Biochemist: The target is PurS, a phosphoribosylformylglycinamidine synthase subunit from Thermomicrobiales: MKGDSLGRQPWIIEAEIMPRSGVNDPQGEAVMSGLHALGFSGATRVRCGTVIRIETVASSEADAIRQGTEMCERLLANPVIEQYVVSASLATAASR

The starting minibinder is: SPEEEFERQVRELTETFVELMRNLLKKLREILEEIEERGGEDAERLKRNVIRFFLQNAPKYAKWFFENLEQIIESFEEALQ

The two are predicted to dock like this:
């Protein structure tokens, strides 16, 4: 899809919010215990997080990632215990 | 001692939780200030919606706190066995 007069197109930002390295994740440990009880004894670490998908308008992949990073810094993640990874894809090529 | 380790773990968890709540409130204040500065007929409605968002999302941090506390208590009880 072609961008508008400012070069902006629809994008999907995906923000993966996870416990920071070194922060205890009791939910992950509970999940690991459940997997062991079901016979998945090879599971040695589980980390649980949240995925947030955001439709936005951006001029490029880099611009979309910059926007998503700012969203995480200002709203979506709490850096005391959380970290994030942001990715983006063009919305016109994707289904819901 | 088990008692000293328990107290250290609770103190560290509590300090982290306080920092977590302060960061959450700082972000809330910053967003509310931006809405107020922008103004407009919808400013009060937008502020209410932002407050609701933060209140609806705060429980995950409380859950994290109490789940960690549960683990600390279990470890302390095991160390006393």
């Amino acid at each position: 899809m072609k961008g508008d007069s400012l070069g902006r197109q629809p994008w999907i930002i995906e923000a993966e919010i996870m416990p920071r390295s070194g922060v205890n994740d009791p939910q992950g440990e509970a999940v690991m215990s459940g997997l062991h009880a079901l016979g998945f004894s090879g599971a040695t670490r589980v980390r649980c997080g949240t995925v947030i998908r955001i439709e936005t308008v951006a001029s490029s992949e880099a611009d979309a990632i910059r926007q998503g990073t700012e969203m995480c810094e200002r709203l979506l993640a709490n850096p005391v215990i959380e970290q994030y990874v942001v990715s983006a894809s063009l919305a016109t090529a994707a289904s819901r | 001692s088990p008692e000293e380790e328990f107290e250290r773990q609770v103190r560290e968890l509590t300090e982290t939780f306080v920092e977590l709540m302060r960061n959450l409130l700082k972000k809330l204040r910053e967003i509310l200030e931006e809405i107020e500065e922008r103004g407009g007929e919808d400013a009060e409605r937008l502020k209410r919606n932002v407050i609701r968002f933060f209140l609806q999302n705060a429980p995950k941090y409380a859950k994290w706190f109490f789940e960690n506390l549960e683990q600390i208590i279990e470890s302390f009880e095991e160390a006393l066995q």

Structural biologist: All the structures and outcomes we discuss are computed predictions, not measurements.

Biochemist: What does Leu20→Trp + Tyr61→Phe + Gln71→Glu do to the binder?

Structural biologist: Predicted binding is much weaker, so the starting design remains our reference. Without the hydroxyl, Phe61 cannot hydrogen-bond to target Glu82, and it stops packing against Asn78 and Glu82. Glu71 keeps a bond to target Asn24 but loses Glu29 and Pro26, while Trp20 retains leucine's contacts. The lost bonds may matter, but no swap is isolated.

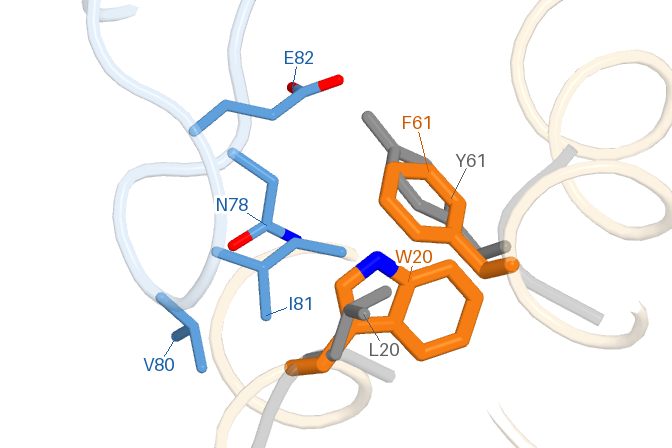
Leu20→Trp and Tyr61→Phe beside target Asn78, Val80, Ile81 and Glu82, with old side chains gray, new ones orange and target residues blue. Here and below, any dashes link polar atoms that lie close in one sampled model; some don't hold up in repeat predictions, and the text doesn't count them.

Biochemist: And Tyr61→Asp alone?

Structural biologist: It is predicted to be very damaging, leaving no reliable bound arrangement. Tyrosine lies against target Asn78, Ile81 and Glu82. Aspartate is probably too short to cover that surface, and Glu82 may repel it.

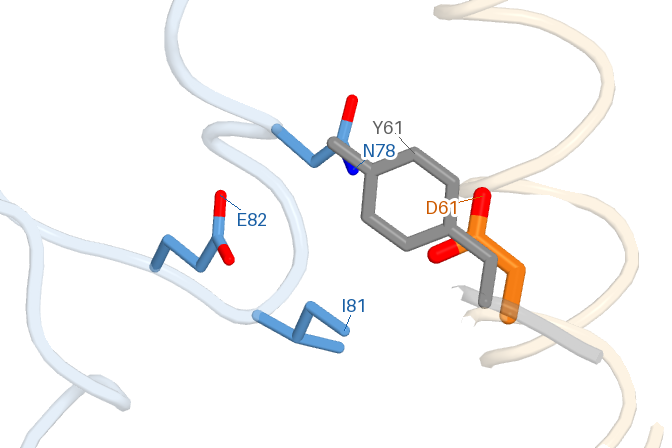
Tyr61→Asp with target Asn78, Ile81 and Glu82.

Biochemist: What about Glu19→Pro + Glu34→Lys?

Structural biologist: That is expected to hurt badly, and the binder cannot be placed with confidence. In the reference, Glu19 touches target Val80 and Glu34 forms a salt bridge with target Arg74. Proline could distort the binder's first helix, while lysine would bring like charges together. Either might be responsible.

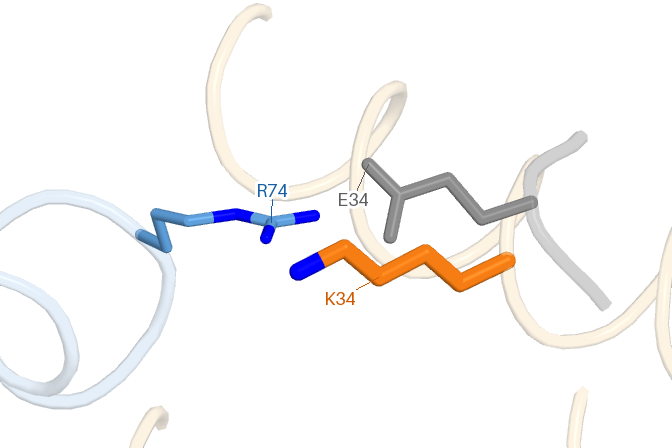
Glu34→Lys near target Arg74, with the variant overlaid on the reference pose.

Biochemist: How does Asn23→Val + Asn68→Thr fare?

Structural biologist: Predicted binding is stronger, and this variant becomes the reference. Binder Val23 meets target Asn78, Pro79 and Val80, as asparagine does, and may suit that partly nonpolar loop better. Thr68 keeps the hydrogen bond to target Asn24 and packs there instead of against Pro26. Binder Gln71 loses its bond to target Glu29. The gain belongs to the two swaps jointly.

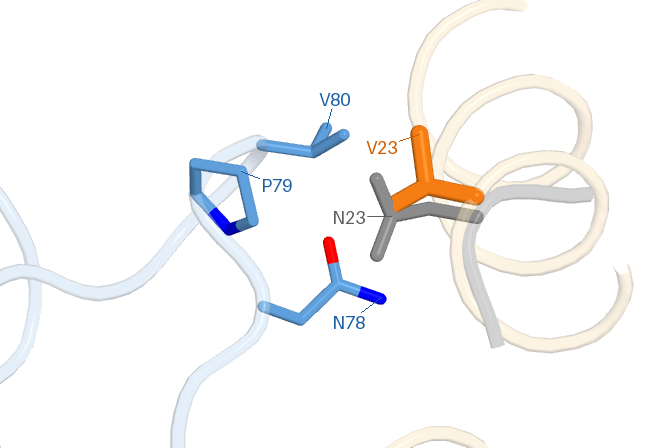
Asn23→Val against target Asn78, Pro79 and Val80.

Biochemist: From there, Val23→Ala + Leu24→Asn + Lys60→Gly?

Structural biologist: These are predicted to diminish binding sharply, with no dependable pose. Alanine offers less surface to the target's loop, Asn24 replaces a leucine that only grazes target Asn78, and Gly60 cannot form the salt bridge with target Glu82. Glycine may also loosen the second helix, but I cannot separate these effects.

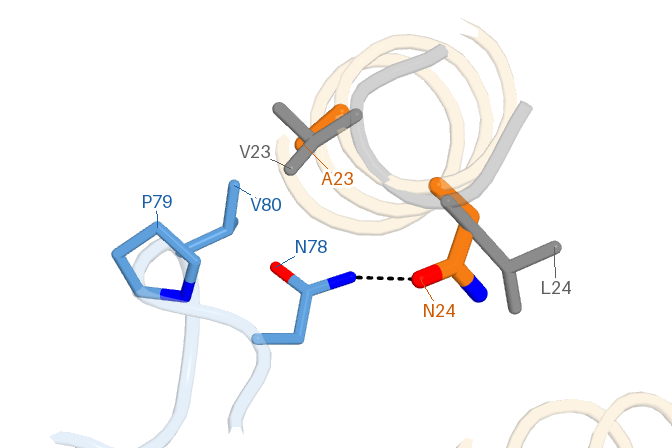
Val23→Ala and Leu24→Asn beside target Asn78, Pro79 and Val80.

Biochemist: And Leu20→Ala + Val23→His + Lys27→Asn?

Structural biologist: The trio is predicted to be tolerated, without displacing the reference. Ala20 and His23 stop packing against target Asn78, although the backbone hydrogen bond from position 20 survives. Asn27 bonds to the target backbone at Glu73 but no longer at Ala77, and binder Thr68 loses its bond to target Asn24. Those contacts seem dispensable here, or their loss is offset.

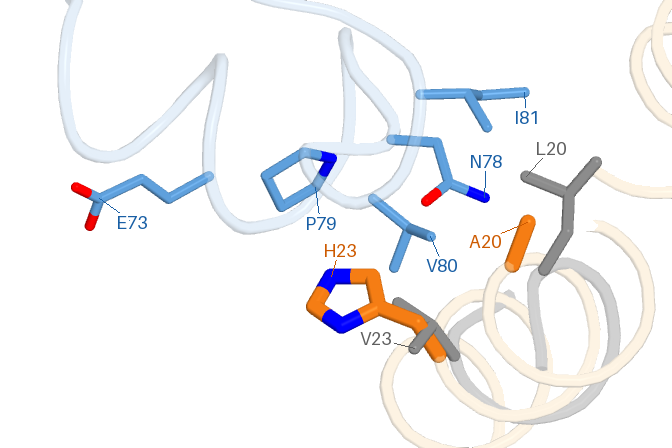
Leu20→Ala and Val23→His with target Glu73 and Asn78 through Ile81.

Biochemist: What happens with Leu20→Phe + Leu24→Gln + Phe53→Gly?

Structural biologist: Predicted binding is weaker. Phe20 keeps leucine's contacts and Gln24 adds a hydrogen bond to target Asn78, but Gly53 gives up the packing against target Leu75. Binder Val23, Lys60 and Tyr61 also lose contacts with target Pro79, Glu82 and Asn78, respectively. The new bond apparently cannot compensate.

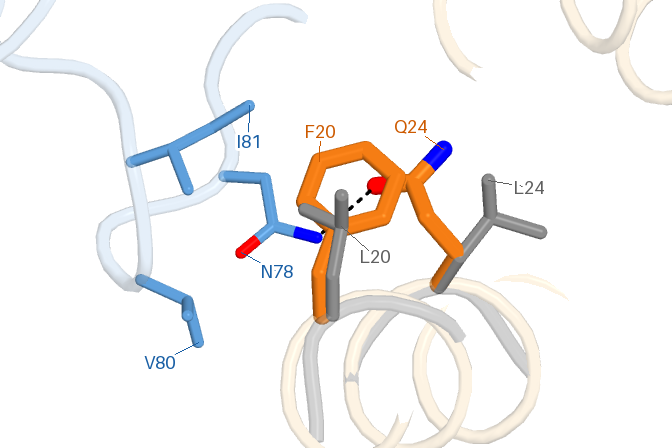
Leu20→Phe and Leu24→Gln near target Asn78, Val80 and Ile81.

Biochemist: What does Asn57→Lys do?

Structural biologist: It is predicted to boost binding and joins the reference. Asparagine has no consistent partner on the target, whereas lysine hydrogen-bonds to the backbone of target Leu76. Its length probably lets it reach a carbonyl at the end of that helix, a favorable place for positive charge. The gain comes although binder Val23 loses target Pro79 and binder Lys60 loses its salt bridge.

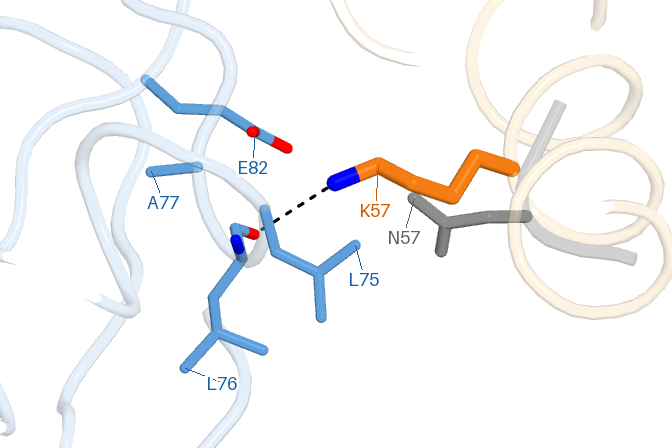
Asn57→Lys with target Leu75, Leu76, Ala77 and Glu82.

Biochemist: How about Tyr61→Ile + Glu67→Asp?

Structural biologist: Predicted binding is far weaker. Ile61 makes no lasting contact with the target, and binder Trp64 loses target Val23, though the binder's own Val23 regains Pro79. Asp67 still touches target Pro26, so I suspect the missing tyrosine.

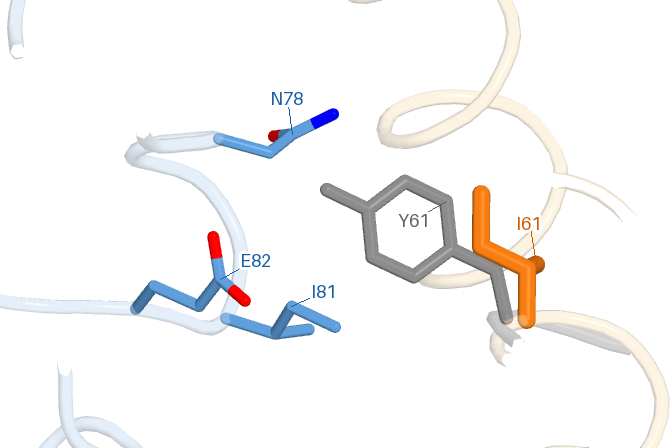
Tyr61→Ile beside target Asn78, Ile81 and Glu82.

Biochemist: And Val18→Ile + Pro59→Ala + Glu67→Asp?

Structural biologist: This set is predicted to be advantageous, giving a new reference. Positions 18 and 59 do not steadily engage the target before or after, and Asp67 stays against target Pro26. Binder Lys60 recovers its salt bridge with target Glu82. Replacing the neighboring proline may steady the second helix, but no single swap can take the credit.

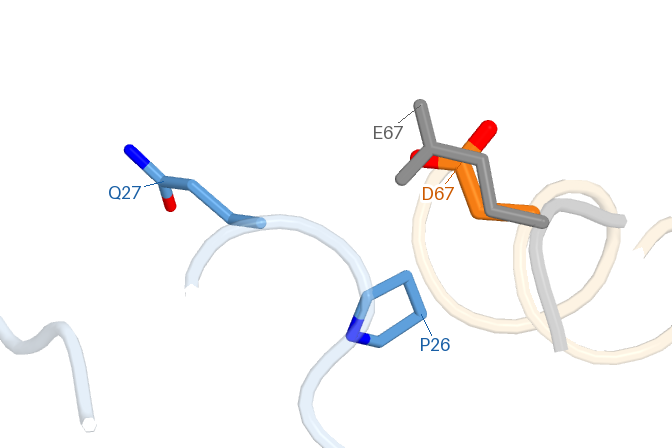
Glu67→Asp near target Pro26 and Gln27.

Biochemist: What is the effect of Phe54→Leu?

Structural biologist: Predicted binding is about the same, so the reference keeps Phe54. Leucine also rests against target Leu75, suggesting that a ring is unnecessary there. Binder Lys60 trades its salt bridge for a hydrogen bond to target Thr50.

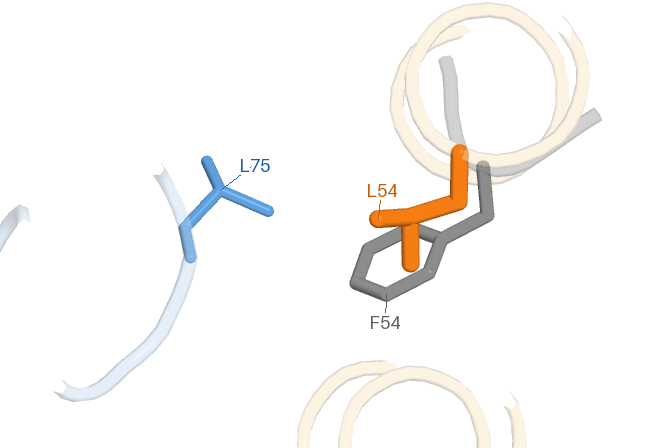
Phe54→Leu against target Leu75.

Biochemist: And Tyr61→Ile by itself?

Structural biologist: It is expected to hurt severely, and no convincing complex emerges. This isolates the swap. A shorter, branched side chain presumably cannot replace the ring's packing across target Asn78, Ile81 and Glu82, and it has no hydroxyl to offer Glu82.

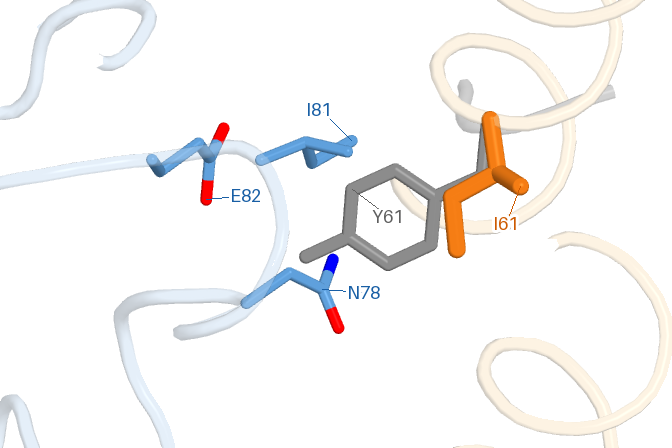
Tyr61→Ile with target Asn78, Ile81 and Glu82.

Biochemist: What about Glu19→Ala + Phe54→Leu?

Structural biologist: The pair is predicted to be tolerated, and the reference stands. Ala19 still touches target Val80, so that contact seems not to need glutamate's charge. Leu54 stays on target Leu75, and binder Lys27 gains packing against target Arg74.

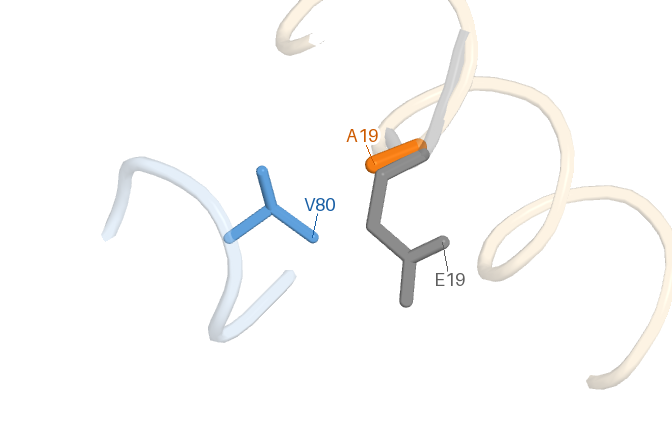
Glu19→Ala beside target Val80.

Biochemist: And Phe66→Leu?

Structural biologist: It is expected neither to help nor to hurt, and is not carried forward. Neither side chain makes a persistent contact with the target, which fits that result.

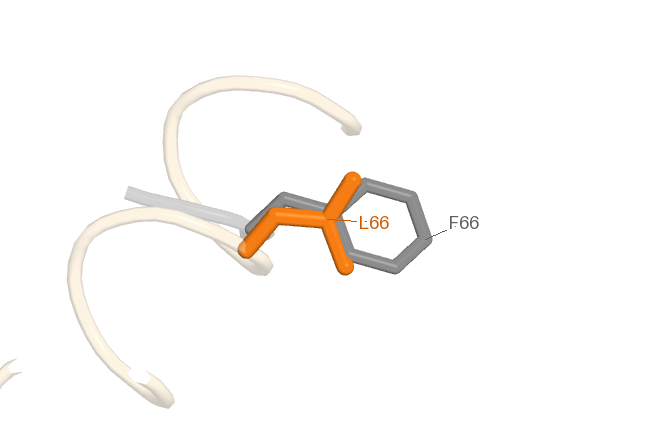
Phe66→Leu, with no target residue close enough to draw.

Biochemist: How does Glu33→Ala + Tyr61→Ile turn out?

Structural biologist: It is predicted to be very damaging, with the binder's placement uncertain. Glu33 has no regular target partner in the reference, and Tyr61→Ile is already harmful alone, so losing tyrosine is probably explanation enough.

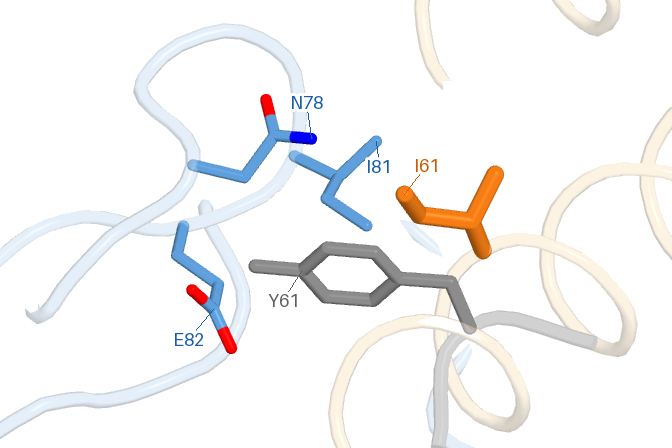
Tyr61→Ile near target Asn78, Ile81 and Glu82.

Biochemist: And Leu24→Asn + Glu33→Ala + Leu46→Gln?

Structural biologist: Predicted binding is essentially unchanged, and the reference stays. Binder position 24 only brushes target Asn78 with either residue, while positions 33 and 46 remain without stable target contacts. This suggests that the earlier loss involving Leu24→Asn owes more to Val23→Ala, Lys60→Gly or the combination.

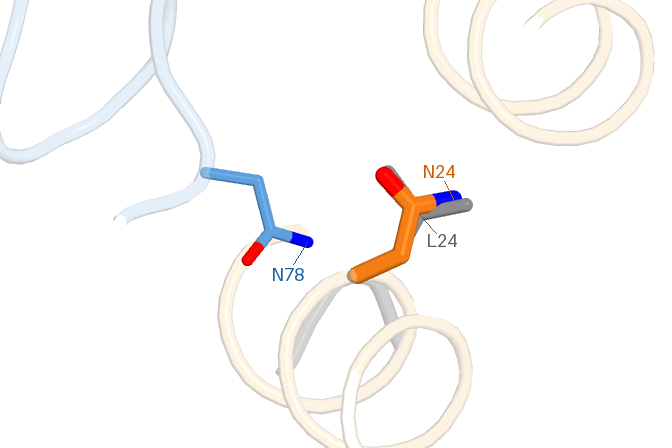
Leu24→Asn beside target Asn78.

Biochemist: Which design is best overall?

Structural biologist: The one carrying Val18→Ile + Asn23→Val + Asn57→Lys + Pro59→Ala + Glu67→Asp + Asn68→Thr. Its predicted binding is much stronger than the starting design's, and its interface is modelled with confidence. Its sequence is: SPEEEFERQVRELTETFIELMRVLLKKLREILEEIEERGGEDAERLKRNVIRFFLQKAAKYAKWFFDTLEQIIESFEEALQ

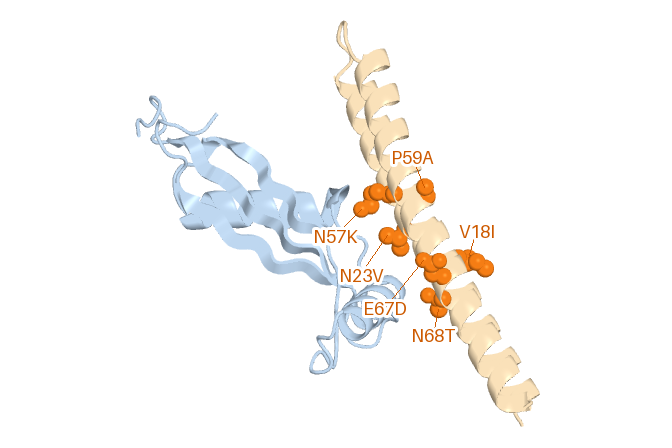
The whole final complex, with the target pale blue, the binder pale orange and side chains that differ from the start as orange spheres.

Biochemist: So what does this target want from a binder?

Structural biologist: Most clearly, the predictions favor tyrosine at binder position 61, with its ring against the target's Asn78 to Glu82 loop and its hydroxyl bonded to Glu82. They also favor lysine at 57, reaching the backbone of target Leu76.

Binder Leu20 and Val23 cover the same loop, though alanine and histidine there are tolerated in one combination. Target Leu75 is met by nonpolar side chains at 53 and 54, with leucine sufficient at 54. Binder Trp64 spans target Val23 and Ile81, and the polar Asp67, Thr68 and Gln71 sit around target Asn24 and Pro26. Binder Lys27 bonds to the target backbone, while Glu34 and Lys60 pair with target Arg74 and Glu82, although the latter bridge comes and goes.

The predictions argue against aspartate or isoleucine at 61. Less firmly, because these swaps appear only in combinations, they disfavor phenylalanine at 61, large aromatics at 20, a positive charge facing target Arg74, and proline or glycine within the binder's helices.